# Substitutions in a minibinder against PTS permease

Target, PTS permease: MITLLRVDHRLLHGQVAFSWTQYVGADCILIANDSVPEDELRKTTIKLAKPPSVKLVIKNINDAIEAIKSGVTDKYNLFIVVESVNDAWRIACAIGEIKSINLGGIKAKEGSKNISKAINLLPTEIEQLQQLVGKGVEVEIRQVPNDRKQLFTECV

Starting design, an 87-residue minibinder: DGLNEREIEELVRELYQMGINLYKRVKRENPGFTHEELIDEFEFNLYILVYRFVKKLVKGSKASKKGVRAVAERVQKLVFEKLGVKQ

Folding the sequences together gives this model.
Amino acid sequence: MITLLRVDHRLLHGQVAFSWTQYVGADCILIANDSVPEDELRKTTIKLAKPPSVKLVIKNINDAIEAIKSGVTDKYNLFIVVESVNDAWRIACAIGEIKSINLGGIKAKEGSKNISKAINLLPTEIEQLQQLVGKGVEVEIRQVPNDRKQLFTECV
Amino acid sequence: DGLNEREIEELVRELYQMGINLYKRVKRENPGFTHEELIDEFEFNLYILVYRFVKKLVKGSKASKKGVRAVAERVQKLVFEKLGVKQ
């Protein structure tokens, strides 16, 4: 069962990885990213950040979608982490079971709007998230589980 | 509607060689894994590979999502047995 889909430009890092994994009760973390599977340095960093006794799966976006659709992940409490809103949007469009997306950290870039402390969105990203909200997907903002949940719709 | 016994046998034979290559890749990519961790990782990825091939063979057919998964589970069991990998 998918417990959370989180957007974090740093993917899996530090105590954020630990706290979210415990909070959602995950026993499997899926890092879905089109470049990480072929980037040995990034893979090693992510493997070192993994909480103990949790399965780690690293796949590109299309293979991650296929893995979920195959049912191989159904037996896990699955925590999905992506680097960008676009990647979250691709997965959420393909996987109807995704009912909530956490925006954890999205860095500023040219043309982005700061909508919360750690969340900076381009117009195209705002449109993608609004589309998902229109399909009944909750989009919420929290850097760590103890933060107060803030809805994306309240900030735009 | 699903695959007949001949089609399953042919698929298992074809996936056997791909399964050998997959196991070598999993082992190479995970040098610190215990045997148990390697087998778990291998089984996880073998199922995805089998599912992909079963889905292609039943493409556009009357097979349901449950039906494709059921055939994939059967094929994976046969491939795993043919490989002789201990759990």

The site combines strand and helix surfaces of the target. At the start, the binder's second helix lays Phe44, Tyr47 and Ile48 over a largely nonpolar patch that includes target Val57, Ala67, Val72 and Tyr76. Salt bridges reach target Lys55, Glu66 and Asp74. All structures are computed, and each outcome reflects a predicted interface's score rather than a measurement.

Each trial alters the working design, meaning the best binder so far.

## Trial 1: arginine in place of Glu14

Predicted binding is greatly improved, and the substitution is kept. Neither residue makes steady target contact from this first-helix position, but the pose shifts. Binder Glu41 moves its salt bridge from target Lys55 to Lys59, and binder Glu43 gains contacts with target Val72 and Lys75. The charge reversal presumably acts indirectly.

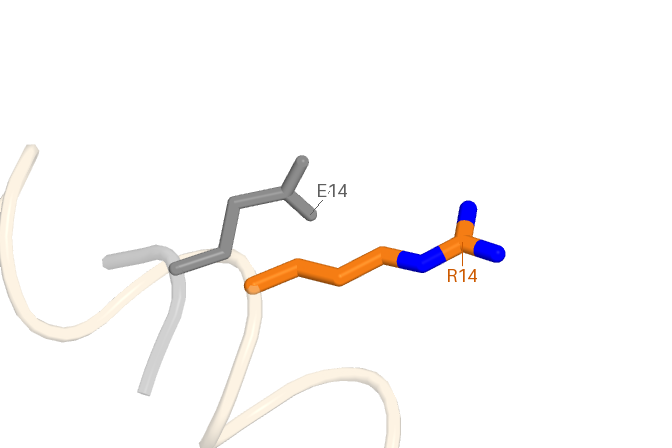
Arginine (orange) in place of Glu14 (gray), with the old binder overlaid on the new pose and no target residues (otherwise blue) near enough to draw. Here and below, any dashes link polar atoms that lie close in one sampled model; a bond that most other predictions lack is treated as absent in the text.

## Trial 2: glutamine in place of Phe44, valine in place of Tyr51

The pair is far inferior by the score and is discarded. In the working design, Phe44 rests against target Val57, Val72, Thr73 and Tyr76, while Tyr51 covers target Glu66, Lys69 and Ser70. Without these second-helix rings, the binder cannot be placed reliably. Lost packing is a likely cause, though the two effects cannot be separated.

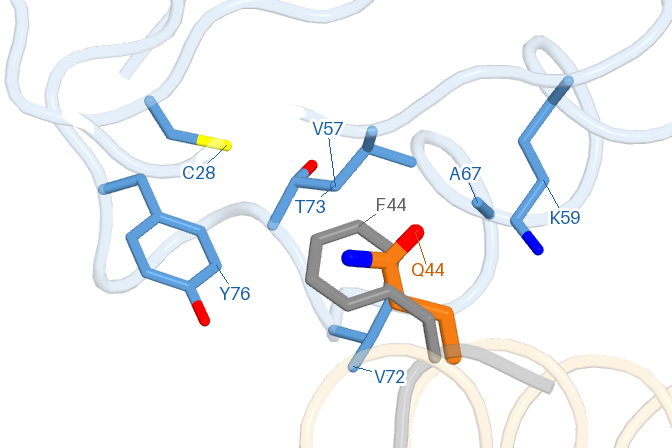
Glutamine in place of Phe44, with target residues including Val57, Val72 and Tyr76.

## Trial 3: tryptophan in place of Asn45

This substitution is predicted to diminish binding sharply and is dropped. Asn45, in the second helix, hydrogen-bonds to target Lys59, whereas the variant has no dependable pose. There may be too little room for an indole ring.

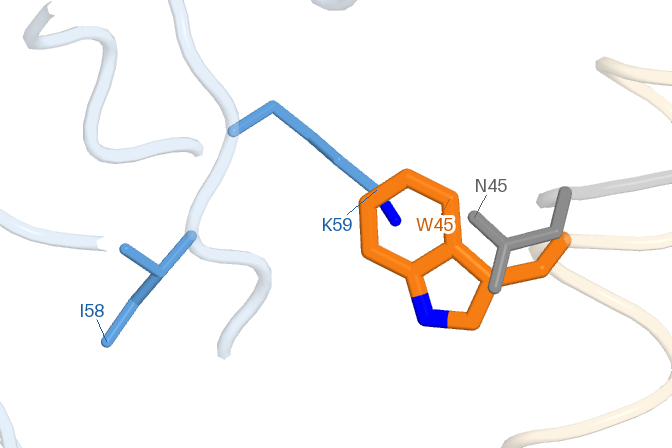
Tryptophan in place of Asn45, overlaid on the earlier pose beside target Ile58 and Lys59.

## Trial 4: lysine in place of Ile48

Lysine is expected to hurt, so Ile48 stays. The isoleucine lies against target Asp63, Glu66 and Ala67. Lysine keeps only Asp63, with which it forms a salt bridge, and binder Asn45 loses its hydrogen bond. The charge pair apparently does not repay the lost packing.

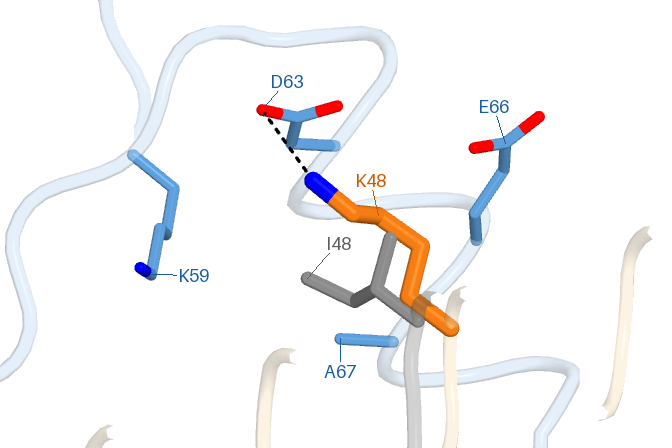
Lysine in place of Ile48, with target Lys59, Asp63, Glu66 and Ala67.

## Trial 5: serine in place of Thr34, alanine in place of Asn45

The variant is superior by the score and becomes the working design. Loop position 34 has no steady target contact before or after, and Ala45 only grazes target Lys59, so the former hydrogen bond seems dispensable. Elsewhere, the binder's Glu29 backbone and Asn30 gain hydrogen bonds to target Lys43, and binder Phe33 settles against target Lys47. Neither substitution can be credited alone.

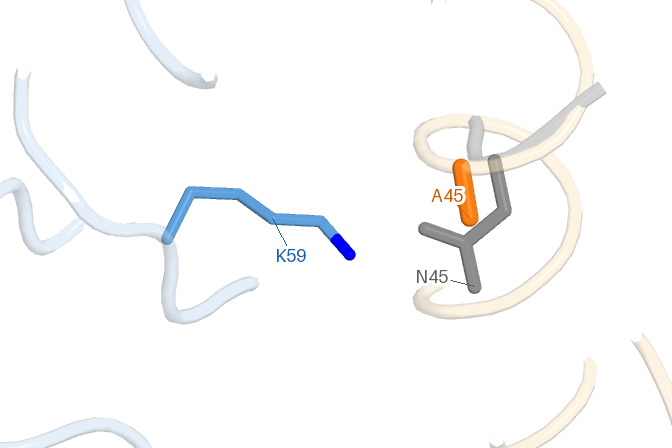
Alanine in place of Asn45, with target Lys59.

## Trial 6: tryptophan in place of Phe44, serine in place of Tyr47, leucine in place of Lys65

Predicted binding is reduced, and none is kept. Tryptophan retains the phenylalanine's partners and adds target Lys59, but Ser47 loses target Ser70. In the third helix, Leu65 gives up a salt bridge to target Asp74 and lies against target Lys69 and Ser70. The contacts gained in trial 5 also vanish, leaving several possible causes.

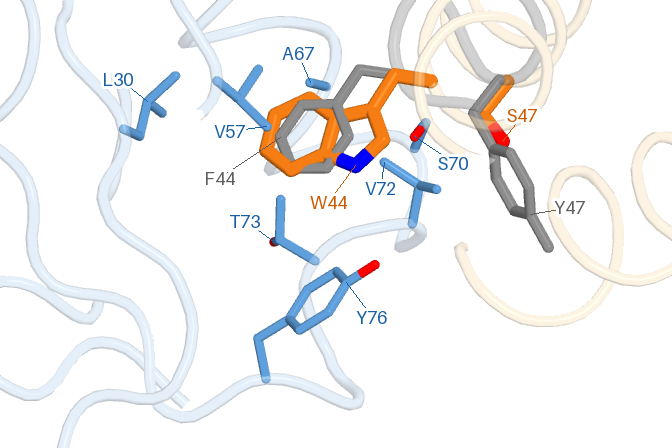
Tryptophan in place of Phe44 and serine in place of Tyr47, with target residues including Val57, Ser70 and Val72.

## Trial 7: tyrosine in place of Glu41

Predicted binding is essentially unchanged, and Glu41 stays. From the second helix, both residues touch target Val57 and hydrogen-bond to the backbone of target Ile58, which may be enough. Losing the bonds to target Lys59 and the contacts gained in trial 5 carries no clear net cost here.

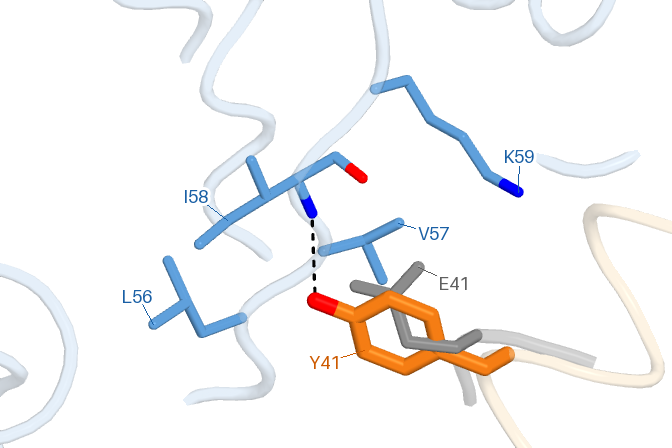
Tyrosine in place of Glu41, with target Leu56, Val57, Ile58 and Lys59.

## Trial 8: leucine in place of Phe44, serine in place of Val68

Together these are expected to hurt severely and are set aside. Phe44 spans target Leu30, Val57, Ala67, Val72, Thr73 and Tyr76, whereas leucine reaches only target Lys59. Nonpolar character alone may not fill this patch, although the third helix also loses Val68's contact with target Ser70.

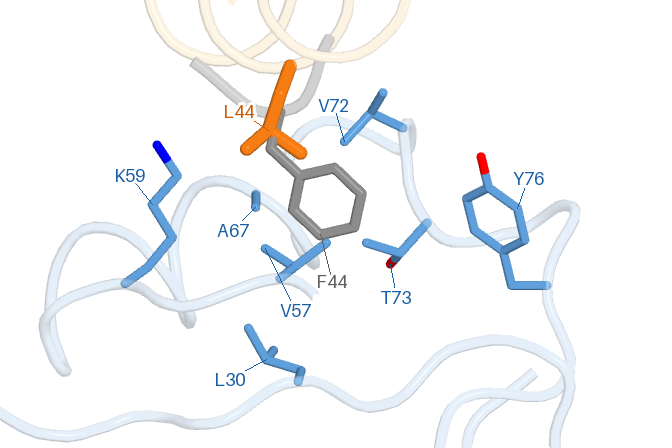
Leucine in place of Phe44, with target residues including Leu30, Lys59 and Val72.

## Trial 9: serine in place of Asn30

Serine is inferior by the score and is not adopted. The shorter loop side chain loses the hydrogen bond to target Lys43, and binder Phe44 parts from target Leu30. Because that hydrogen bond also disappears in trial 7 without a net penalty, its loss is probably not the whole explanation.

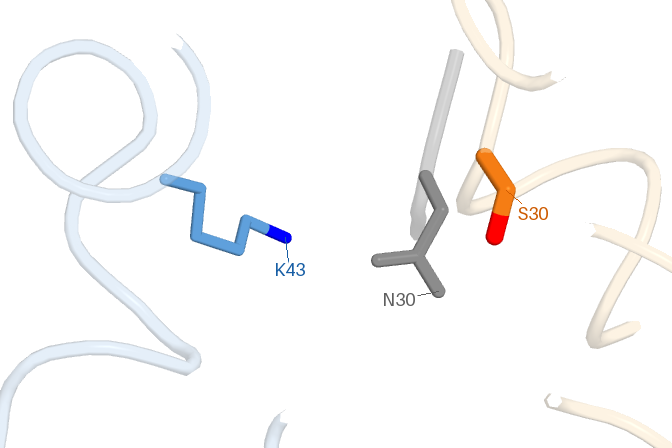
Serine in place of Asn30, with target Lys43.

## Trial 10: glutamine in place of Glu43

Removing this second-helix charge is predicted to diminish binding, so Glu43 remains. The glutamate touches target Val72, forms a salt bridge with target Lys75 and hydrogen-bonds to target Tyr76. Glutamine manages only a hydrogen bond to that lysine. Since the two are similar in size, the carboxylate probably matters.

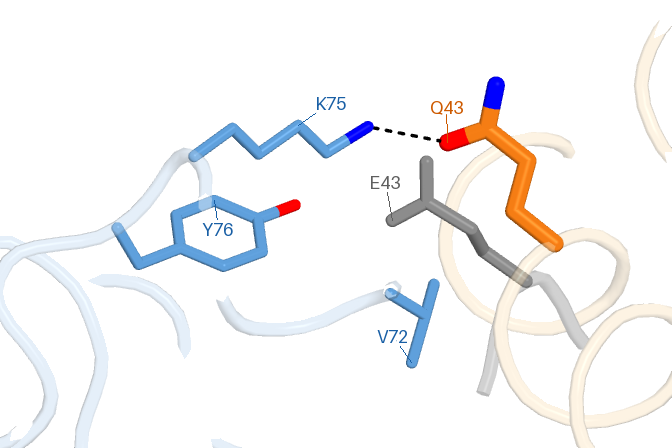
Glutamine in place of Glu43, with target Val72, Lys75 and Tyr76.

## Trial 11: lysine in place of Pro31, tryptophan in place of Asp40

Predicted binding is greatly reduced, and both are dropped. The binder's loop loses Pro31's contact with target Glu40. In the second helix, Trp40 still touches target Lys55 but cannot reproduce the aspartate's salt bridge. The pose shifts, perhaps through added bulk, lost charge pairing or a looser loop.

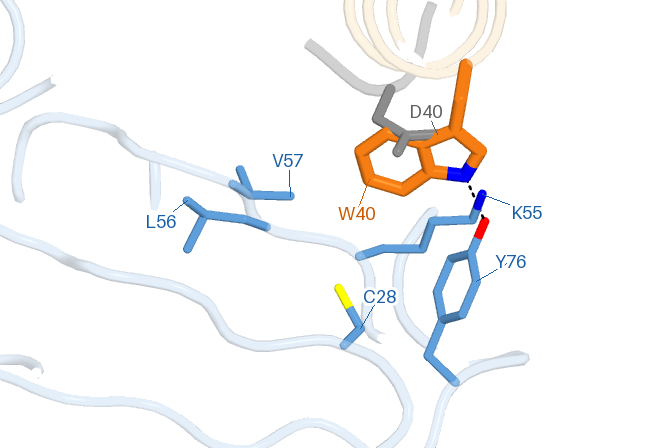
Tryptophan in place of Asp40, with target residues including Lys55, Val57 and Tyr76.

## Trial 12: glycine in place of Glu29, alanine in place of Phe44

By the score this variant is far inferior, and the working design stands. Alanine merely brushes target Lys59 and Val72, while Gly29, at the end of the first helix, loses the backbone hydrogen bond to target Lys43. Uncovering the nonpolar patch plausibly contributes, though glycine may also weaken the helix.

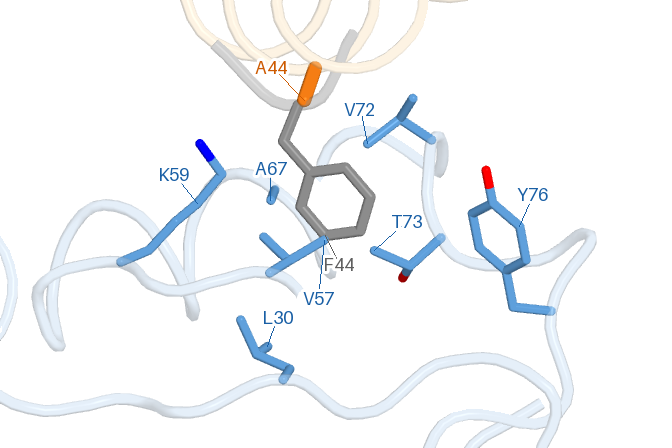
Alanine in place of Phe44, with target residues including Val57, Lys59 and Val72.

## Trial 13: asparagine in place of His35, glutamine in place of Ser64, alanine in place of Gly67

The combination is expected to help and is carried forward. Binder position 35, in the second helix, and positions 64 and 67, in the third, have no steady target contact before or after. Binder Lys55 gains a salt bridge to target Glu66, while binder Tyr47 leaves target Ser70. Glutamine and alanine generally favor helices and might steady the fold, but the contacts do not establish a cause.

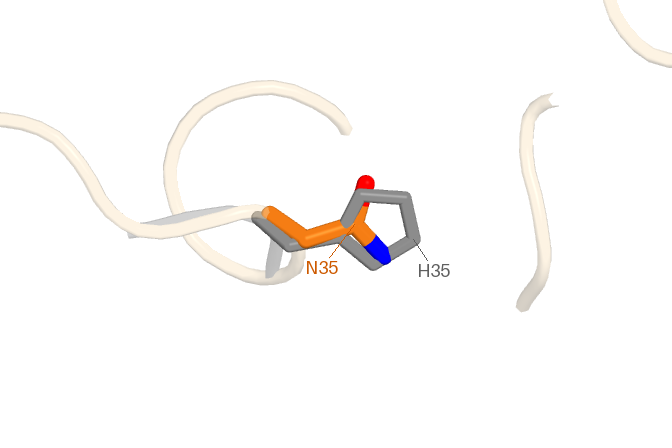
Asparagine in place of His35, with no target residue near enough to draw.

## Trial 14: tyrosine in place of Phe33, lysine in place of Phe44, arginine in place of Lys65

The set is predicted to diminish binding greatly and is discarded. In the loop, Tyr33 loses target Lys47. Lys44 retains only target Val57 and Val72, bringing a probably unfavorable charge to nonpolar surface. Arg65 keeps the salt bridge to target Asp74 and adds bonds to target Glu97 and the Ile68 backbone, evidently without compensating.

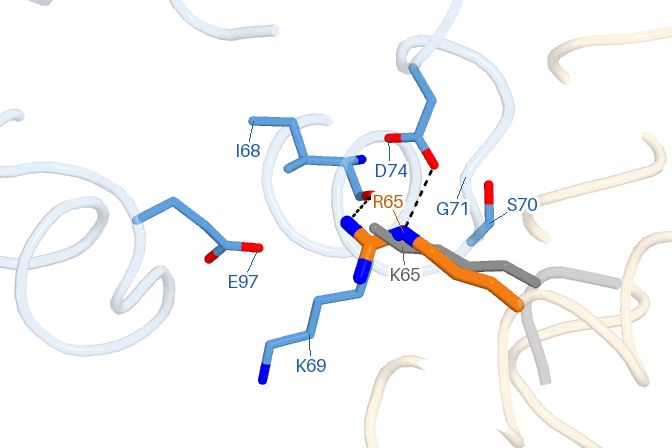
Arginine in place of Lys65, with target residues including Ile68, Asp74 and Glu97.

## Trial 15: serine in place of Glu41, proline in place of Phe44

Predicted binding is reduced, and neither is kept. Ser41 loses the glutamate's hold on the target strand from Val57 to Lys59, and Pro44 touches only target Lys59. Either loss could contribute, as could distortion of the second helix by proline.

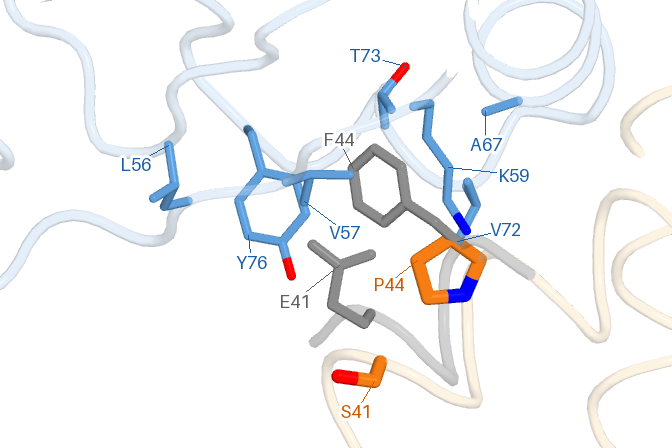
Proline in place of Phe44 and serine in place of Glu41, with target residues including Val57, Lys59 and Val72.

## The final design and what the predictions favor

The best design is that of trial 13: DGLNEREIEELVRRLYQMGINLYKRVKRENPGFSNEELIDEFEFALYILVYRFVKKLVKGSKAQKKAVRAVAERVQKLVFEKLGVKQ

It is far superior to the start by the score, and its predicted interface is confident. It carries Arg14, Ser34, Asn35, Ala45, Gln64 and Ala67. None makes substantial target contact, so the gains appear indirect.

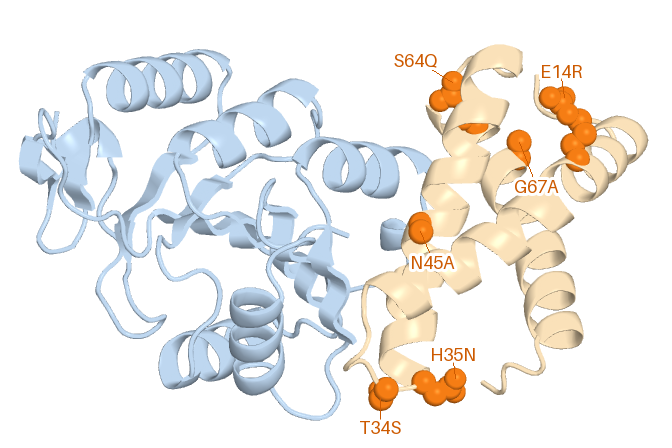
The final complex, with the target pale blue, the binder pale orange and side chains that differ from the start as orange spheres.

The predictions favor a second helix that places Phe44 on the target's nonpolar patch around Val57, Val72 and Tyr76, supported by nonpolar Ile48 and aromatic Tyr47 and Tyr51. Every variant lacking Phe44 fares worse, although each also carries other substitutions.

Around this core, the modelled interface pairs opposite charges. Binder Asp40 and Glu43 meet target Lys55 and Lys75, respectively, binder Arg52 and Lys55 meet target Glu66, and binder Lys65 meets target Asp74. Among these, only Glu43 is tested alone. In the binder's loop, asparagine is preferred to serine at position 30, while helix position 41 accepts glutamate or tyrosine and position 45 accommodates a small side chain. The clearest things to avoid, by these predictions, are tryptophan's bulk at 45, a positive charge at 48 and loss of the negative charge at 43.